Client: The target is a DUF6455 domain-containing protein from Stappiaceae.

Target sequence: MNWMDRLNERAELMGRMLDTIGAMKGLPGGVQADVDMETAARRCMSCQETEKCRQWLEHHEDGADAPLKDCANAILFESWLKV

Starting minibinder: QVVRNDDYLLVATNKNPDKDGYYDAILIRADPKDGSFTARKARVKVVNGKPKVIDGADNVTFILHN

A model of the two together, with the target as the first chain:
């Protein structure tokens, strides 16, 4: 319920998602990476699909080629996978 | 894996470190007073069971408060 606890939960889910899909290797360099990462974190804080995200991650512990379709960052993370 | 103290979170984005012992991570500095935060890419190596930011990032200004 605490704002920091919510941030912690959403940050963990985002980190797991990035690991599961292997997106960090396509992250743009320099300042753009920081801008994109902040954007991603803000979208996760506002996301209303955290339980679906958690369940999806539990079912994809061995990896996935794309993020959960309902992920607020799906388009952003997919752009990292294509470059 | 999330490391927390008063002002920042360090979140690993890969399950296993690379061959040199480094993780890619997100470093988030948060201010709960106004709900603002910044985020950036970081590299971290686990030292004595604790993640430490040890990359060549230009500046980690939101480093440990304890």
């Amino acid at each position: 319920m605490n704002w920091m606890d919510r941030l912690n939960e959403r940050a963990e889910l985002m980190g797991r998602m990035l690991d599961t899909i292997g997106a960090m290797k396509g992250l743009p360099g320099g300042v753009q990476a920081d801008v994109d990462m902040e954007t991603a974190a803000r979208r996760c804080m506002s996301c209303q699909e955290t339980e679906k995200c958690r369940q999806w991650l539990e079912h994809h512990e061995d990896g996935a080629d794309a993020p959960l379709k309902d992920c607020a960052n799906a388009i952003l993370f997919e752009s990292w996978l294509k470059v | 894996q999330v490391v927390r103290n008063d002002d920042y979170l360090l979140v690993a984005t890969n399950k296993n470190p690379d061959k040199d012992g480094y993780y890619d991570a997100i470093l988030i500095r948060a201010d709960p007073k106004d709900g603002s935060f910044t985020a950036r890419k970081a590299r971290v190596k686990v030292v004595n069971g604790k993640p430490k930011v040890i990359d060549g990032a230009d500046n980690v200004t939101f480093i440990l408060h304890n």

Consultant: All the structures and binding outcomes here are computed predictions, not measurements.

Client: Summarise the binding consequence of the binder mutant K15→S with P32→K.

Consultant: Predicted binding is unaltered, so the start remains the best design so far. Both swaps sit in loops. K15 hydrogen-bonds to target D19 and the backbone of target E61, while serine bonds only to D19. P32 rests against target W3 and M4, which lysine lets go. Those lost contacts appear dispensable here.

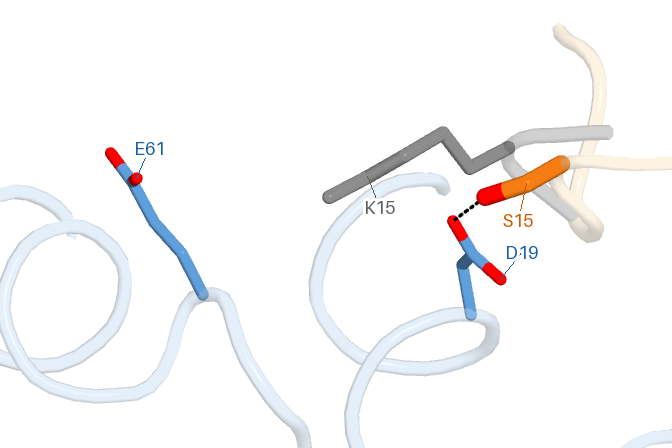
K15→S near target D19 and E61, with the old side chain gray, the new one orange and target residues blue. Only one of the repeated predictions is pictured each time, with dashes for its possible hydrogen bonds; some don't hold up in repeat predictions, and the text doesn't count them.

Client: What would you expect from R4→G with K15→H?

Consultant: Expect roughly unchanged binding, so neither is kept. Glycine removes the first strand's salt bridge to target D5, and histidine loses both hydrogen bonds of K15. Nearby packing shifts, with binder T13 leaving target L18 and M24 and binder I26 reaching target L27. The salt bridge seems to contribute little.

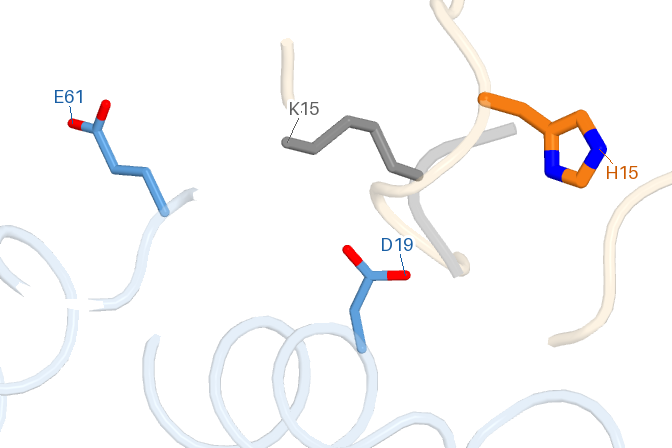
K15→H near target D19 and E61.

Client: Is N14→K with S36→Y expected to increase affinity?

Consultant: No; no change is expected, and the start stays. Loop position 14 only grazes target D19 as either residue, despite lysine's complementary charge. On the fourth strand, S36 brushes target W3, and tyrosine finds no lasting partner.

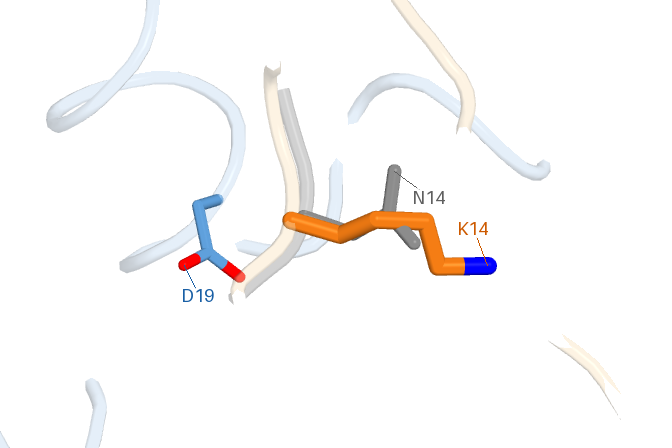
N14→K beside target D19.

Client: Give me a call on I28→R: keep, cut, or indifferent?

Consultant: Cut; predicted binding is far worse. I28, on the third strand, lightly touches target L7 and A11. The mutant cannot be placed reliably on the target, so its contacts are unknown. A long, charged side chain probably fits badly against that nonpolar patch.

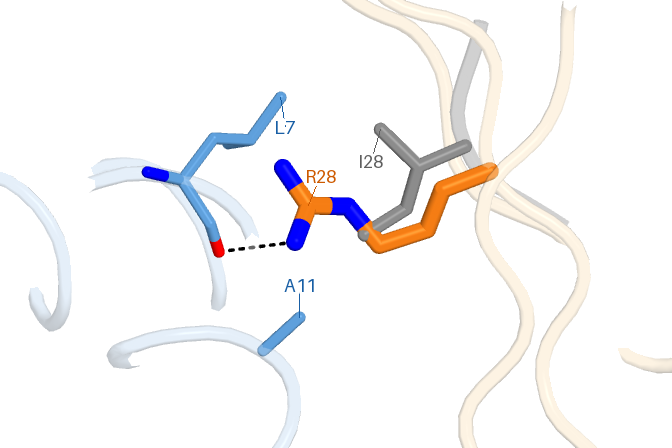
I28→R beside target L7 and A11.

Client: Sum up the effect of N14→R with A39→S.

Consultant: Reduced binding is predicted, so both are dropped. A39, on the fourth strand, nestles against target M37 and E38, while N14 skims target D19. The mutant has no dependable docked structure. Since lysine is tolerated at 14, I suspect the polar serine in a snug spot, but the swaps aren't separated.

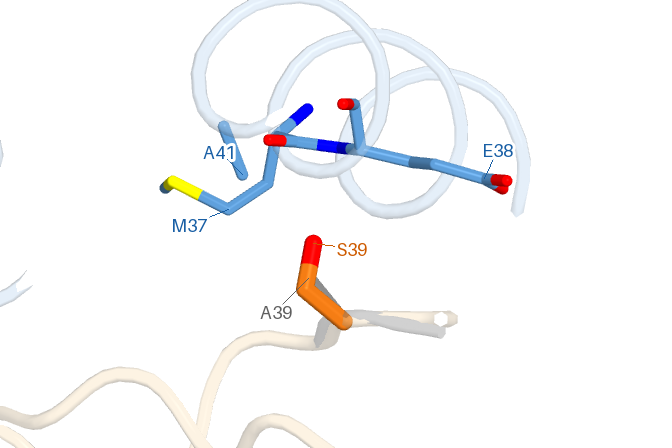
A39→S with target M37, E38 and A41.

Client: What would you expect if A25→R and A39→R were applied together?

Consultant: Expect much weaker binding; neither carries forward. A25, on the third strand, lies just within reach of target M24, and A39 sits against a target helix. No convincing bound arrangement emerges. Either arginine could crowd the interface or bury a charge.

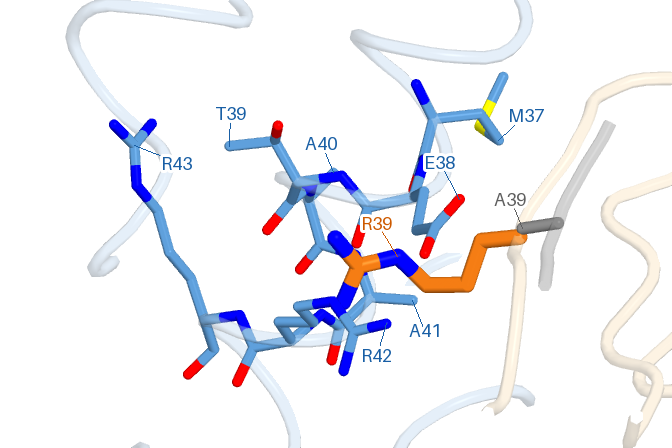
A39→R laid onto the earlier design's pose, beside target residues M37 through R43.

Client: Should K15→Y with S36→Y increase affinity?

Consultant: Yes, an increase is expected, and this becomes the best design so far. The tyrosines' own contacts don't explain it: Y15 gives up lysine's hydrogen bonds, and Y36 only brushes target W3, as serine does. Binder T13 gains packing and a hydrogen bond with target D19, and binder V2 reaches target A11, though some other packing is lost. The binder may settle differently, but neither swap alone can be credited.

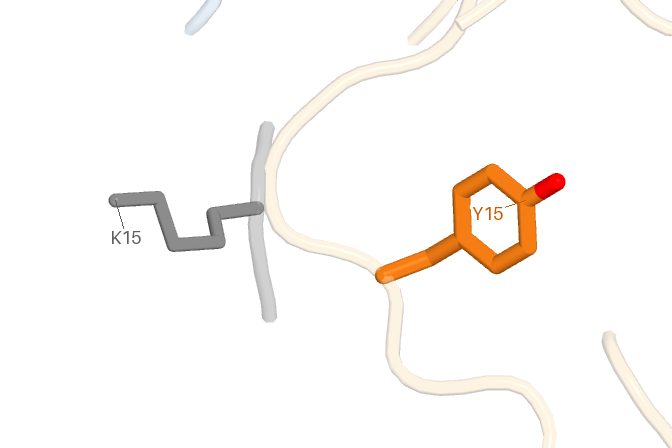
K15→Y, with the old binder laid onto the new pose.

Client: Keep, cut, or indifferent on A25→W?

Consultant: Keep; modelled binding improves greatly, and W25 joins the tyrosines. Like alanine, it makes only glancing contact with target M24 and L27. Elsewhere, binder L9 gains target M4 and binder K41 gains target P28, while T13 loses its hydrogen bond. A large nonpolar ring may suit this greasy target loop, but the contacts don't account for so large a gain.

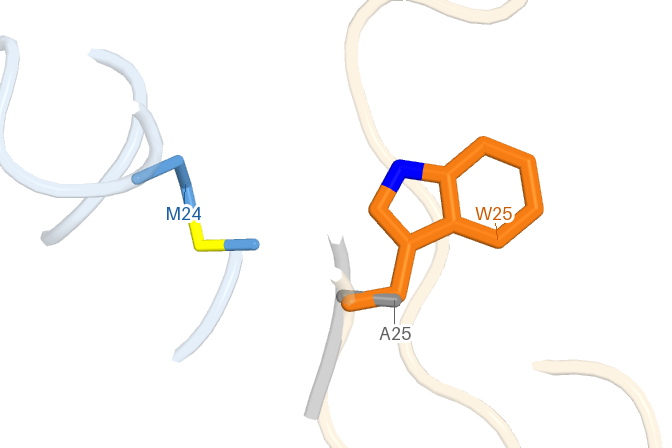
A25→W beside target M24.

Client: Summarise what G35→E with P51→A does to binding.

Consultant: Enhanced binding is predicted, and both enter the best design so far. On the fourth strand, G35 hardly reaches target W3, whereas glutamate lies against it, plausibly using its nonpolar stem. Position 51, on the fifth strand, has no stable target contact either way. The added packing is the visible explanation, though alanine could help through the fold.

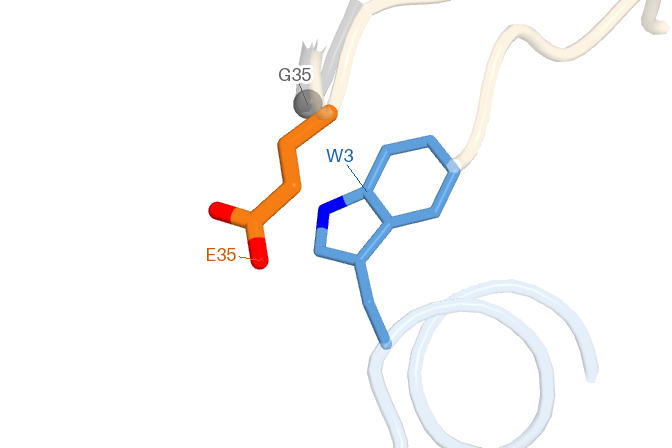
G35→E beside target W3.

Client: What would you expect from R4→M with D31→N?

Consultant: Expect about the same binding, so neither is adopted. R4 now leans on target M4, while methionine only skims target M4 and N8. Position 31, on the third strand, grazes target W3 with or without its charge. Both positions look peripheral.

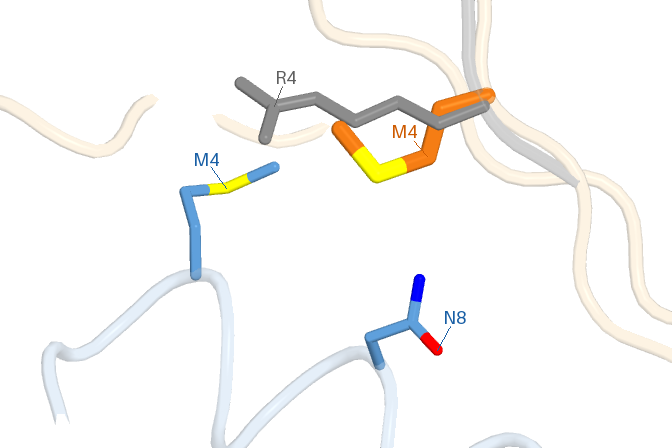
R4→M near target M4 and N8.

Client: Is Y36→S with F37→P expected to raise affinity?

Consultant: No; a decrease is expected, and both are dropped. F37, on the fourth strand, fits among target W3, L7, A41 and R42, and its backbone hydrogen-bonds to R42. Proline retains only W3 and L7, and the bond disappears. Serine keeps a light touch on target W3. Proline is the likelier cause, being small and poorly suited to strands, though it isn't tested alone.

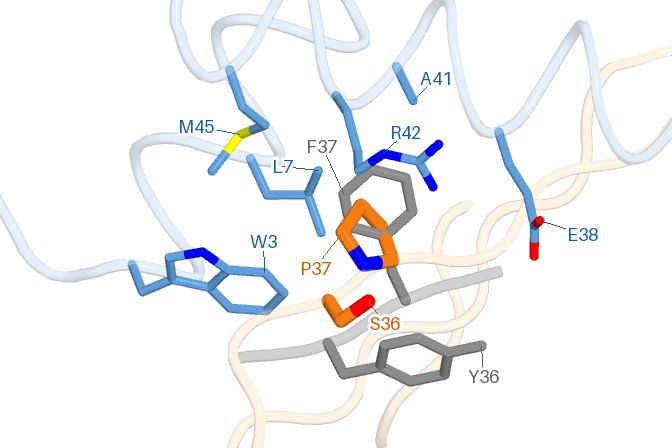
F37→P and Y36→S with target W3, L7, A41 and R42.

Client: Your call on R4→L with F37→E?

Consultant: Cut; computed binding worsens sharply. With no trustworthy pose, I can't say what replaces R4's contact with target M4 or the packing of F37. Methionine is tolerated at binder position 4, so suspicion falls on glutamate, which would put a charge in the ring's largely nonpolar site.

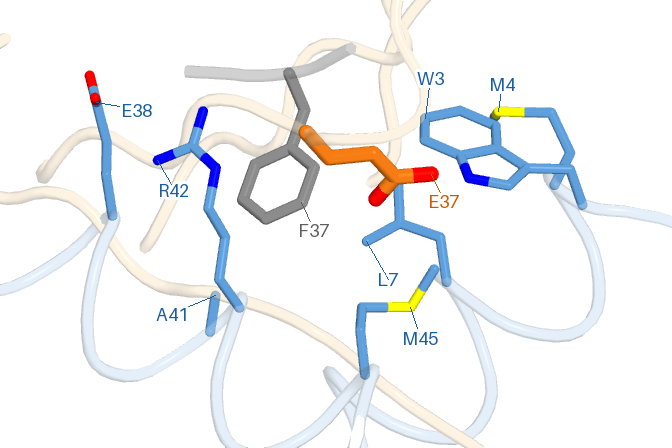
F37→E laid onto the earlier design's pose, among target W3, L7, A41 and R42.

Client: Sum up R4→M on its own.

Consultant: Predicted binding is unaltered, and R4 stays. Methionine again just skims target M4 and N8, and binder L9 loses its contact with target M4. Arginine's charge appears unnecessary, but a nonpolar replacement adds nothing.

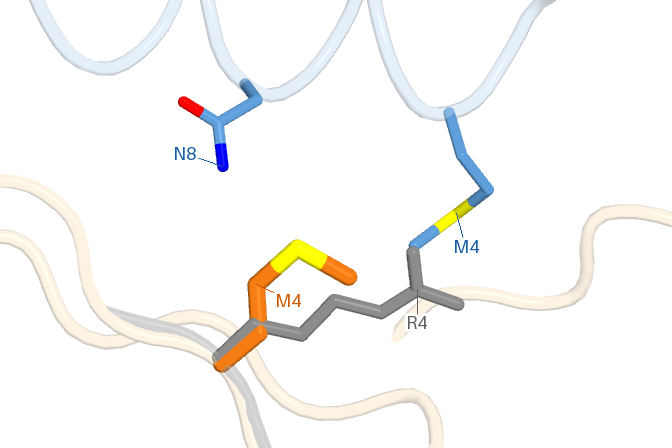
R4→M beside target M4 and N8.

Client: What would you expect if Y36→E were applied?

Consultant: Expect roughly unchanged binding, so Y36 remains. Tyrosine lightly touches target W3 and R42, while glutamate grazes only W3 and forms no salt bridge to R42. This design doesn't seem to need a ring there.

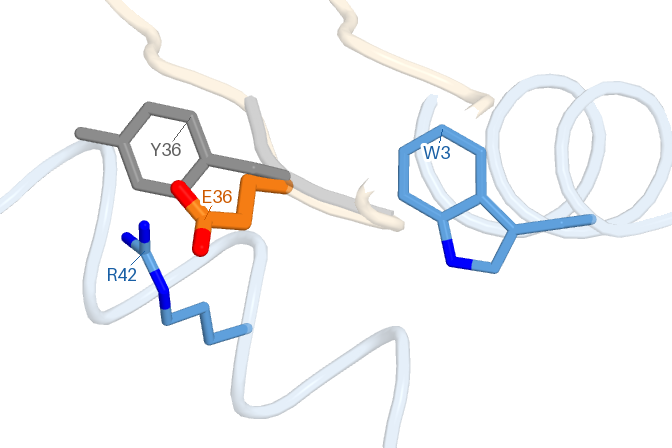
Y36→E near target W3 and R42.

Client: Is F37→L expected to increase affinity?

Consultant: No; no change is expected, and F37 stays. Leucine holds on to target W3, A41 and R42, including the backbone hydrogen bond, and trades target L7 for E38. Binder L9 and V11 lose some packing, while binder V2 gains a backbone hydrogen bond to target E12. A medium-sized hydrophobic side chain apparently suffices.

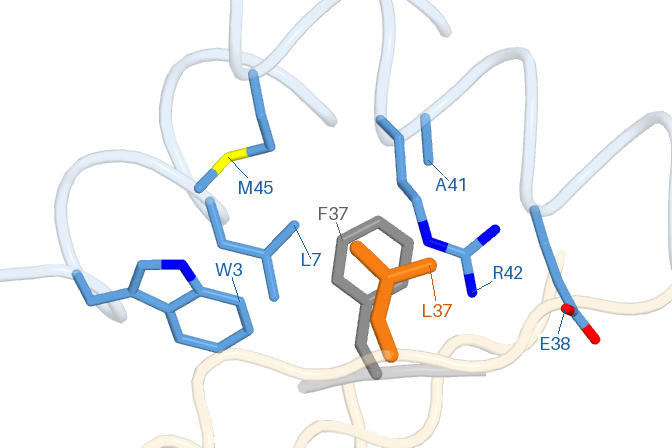
F37→L among target W3, L7, E38, A41 and R42.

Client: Give me a call on N14→R with F37→W.

Consultant: Cut; predicted binding is much worse. In the best design so far, N14 hydrogen-bonds to target D19, which arginine scarcely touches. Tryptophan keeps phenylalanine's packing partners and adds target E38, but loses the backbone bond to target R42, perhaps because its bulk displaces the strand. However, both mutants containing N14→R fare poorly, so tryptophan can't take all the blame.

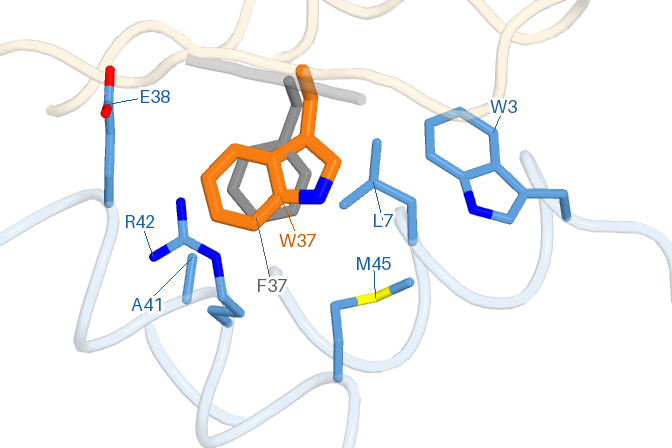
F37→W among target W3, L7, E38, A41 and R42.

Client: Summarise the consequence of N14→Q with N16→K.

Consultant: Modelled binding is unaltered, and neither loop swap is kept. Q14 still bonds to target D19, now through its own backbone, and rests against target R16, which may offset the loss of asparagine's bond. Binder position 16 has no lasting contact before or after.

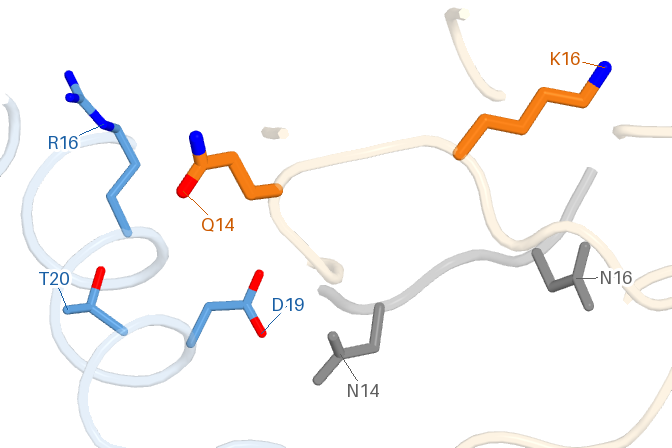
N14→Q and N16→K near target R16, D19 and T20, with the old binder laid onto the new pose.

Client: What would you expect from T13→S with Y15→K?

Consultant: Expect little change, so both are left out. On the second strand, T13 lies against target D19 and M24. Serine meets target G15, L18 and M24 and makes a backbone-to-backbone hydrogen bond with D19. Lysine also engages D19, unlike tyrosine, but binder N14 loses its bond there. This looks like an exchange of comparable contacts.

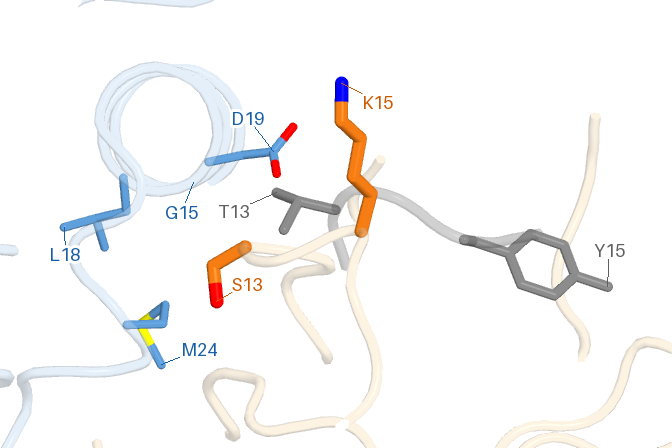
T13→S and Y15→K near target G15, L18, D19 and M24, with the old binder laid onto the new pose.

Client: Which design is best overall?

Consultant: The one carrying K15→Y, A25→W, G35→E, S36→Y and P51→A. It has a confidently modelled interface and is predicted to bind far better than the start.

Final sequence: QVVRNDDYLLVATNYNPDKDGYYDWILIRADPKDEYFTARKARVKVVNGKAKVIDGADNVTFILHN

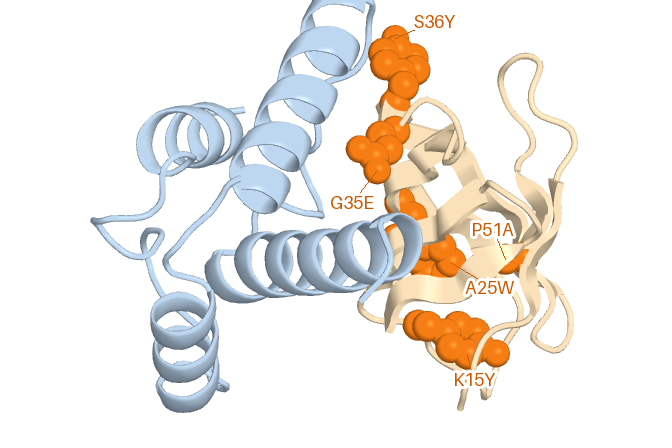
The whole final complex, with the target pale blue, the binder pale orange and side chains that differ from the start as orange spheres.

Client: What does this target want from a binder?

Consultant: The predictions favor a largely nonpolar sheet laid across the target's helices. Binder V2, L9 and V11 cover the target stretch from M4 to E12, binder A30, P32 and E35 surround target W3, and binder I26 spans target M24, L27 and M37. At binder position 37, they favor phenylalanine or leucine with the backbone hydrogen bond to target R42 intact. Tryptophan at 25 gives the clearest single gain, and E35 with A51 helps as a pair. Isoleucine at 28 and alanine at 39 look worth preserving.

Binder positions 4, 15 and 36 accept varied side chains, and residues 13 to 15 can engage target D19 in several ways. The predictions argue directly against arginine at 28. From paired swaps only, they also caution against arginine at 14, 25 or 39, serine at 39, and proline, glutamate or tryptophan at 37.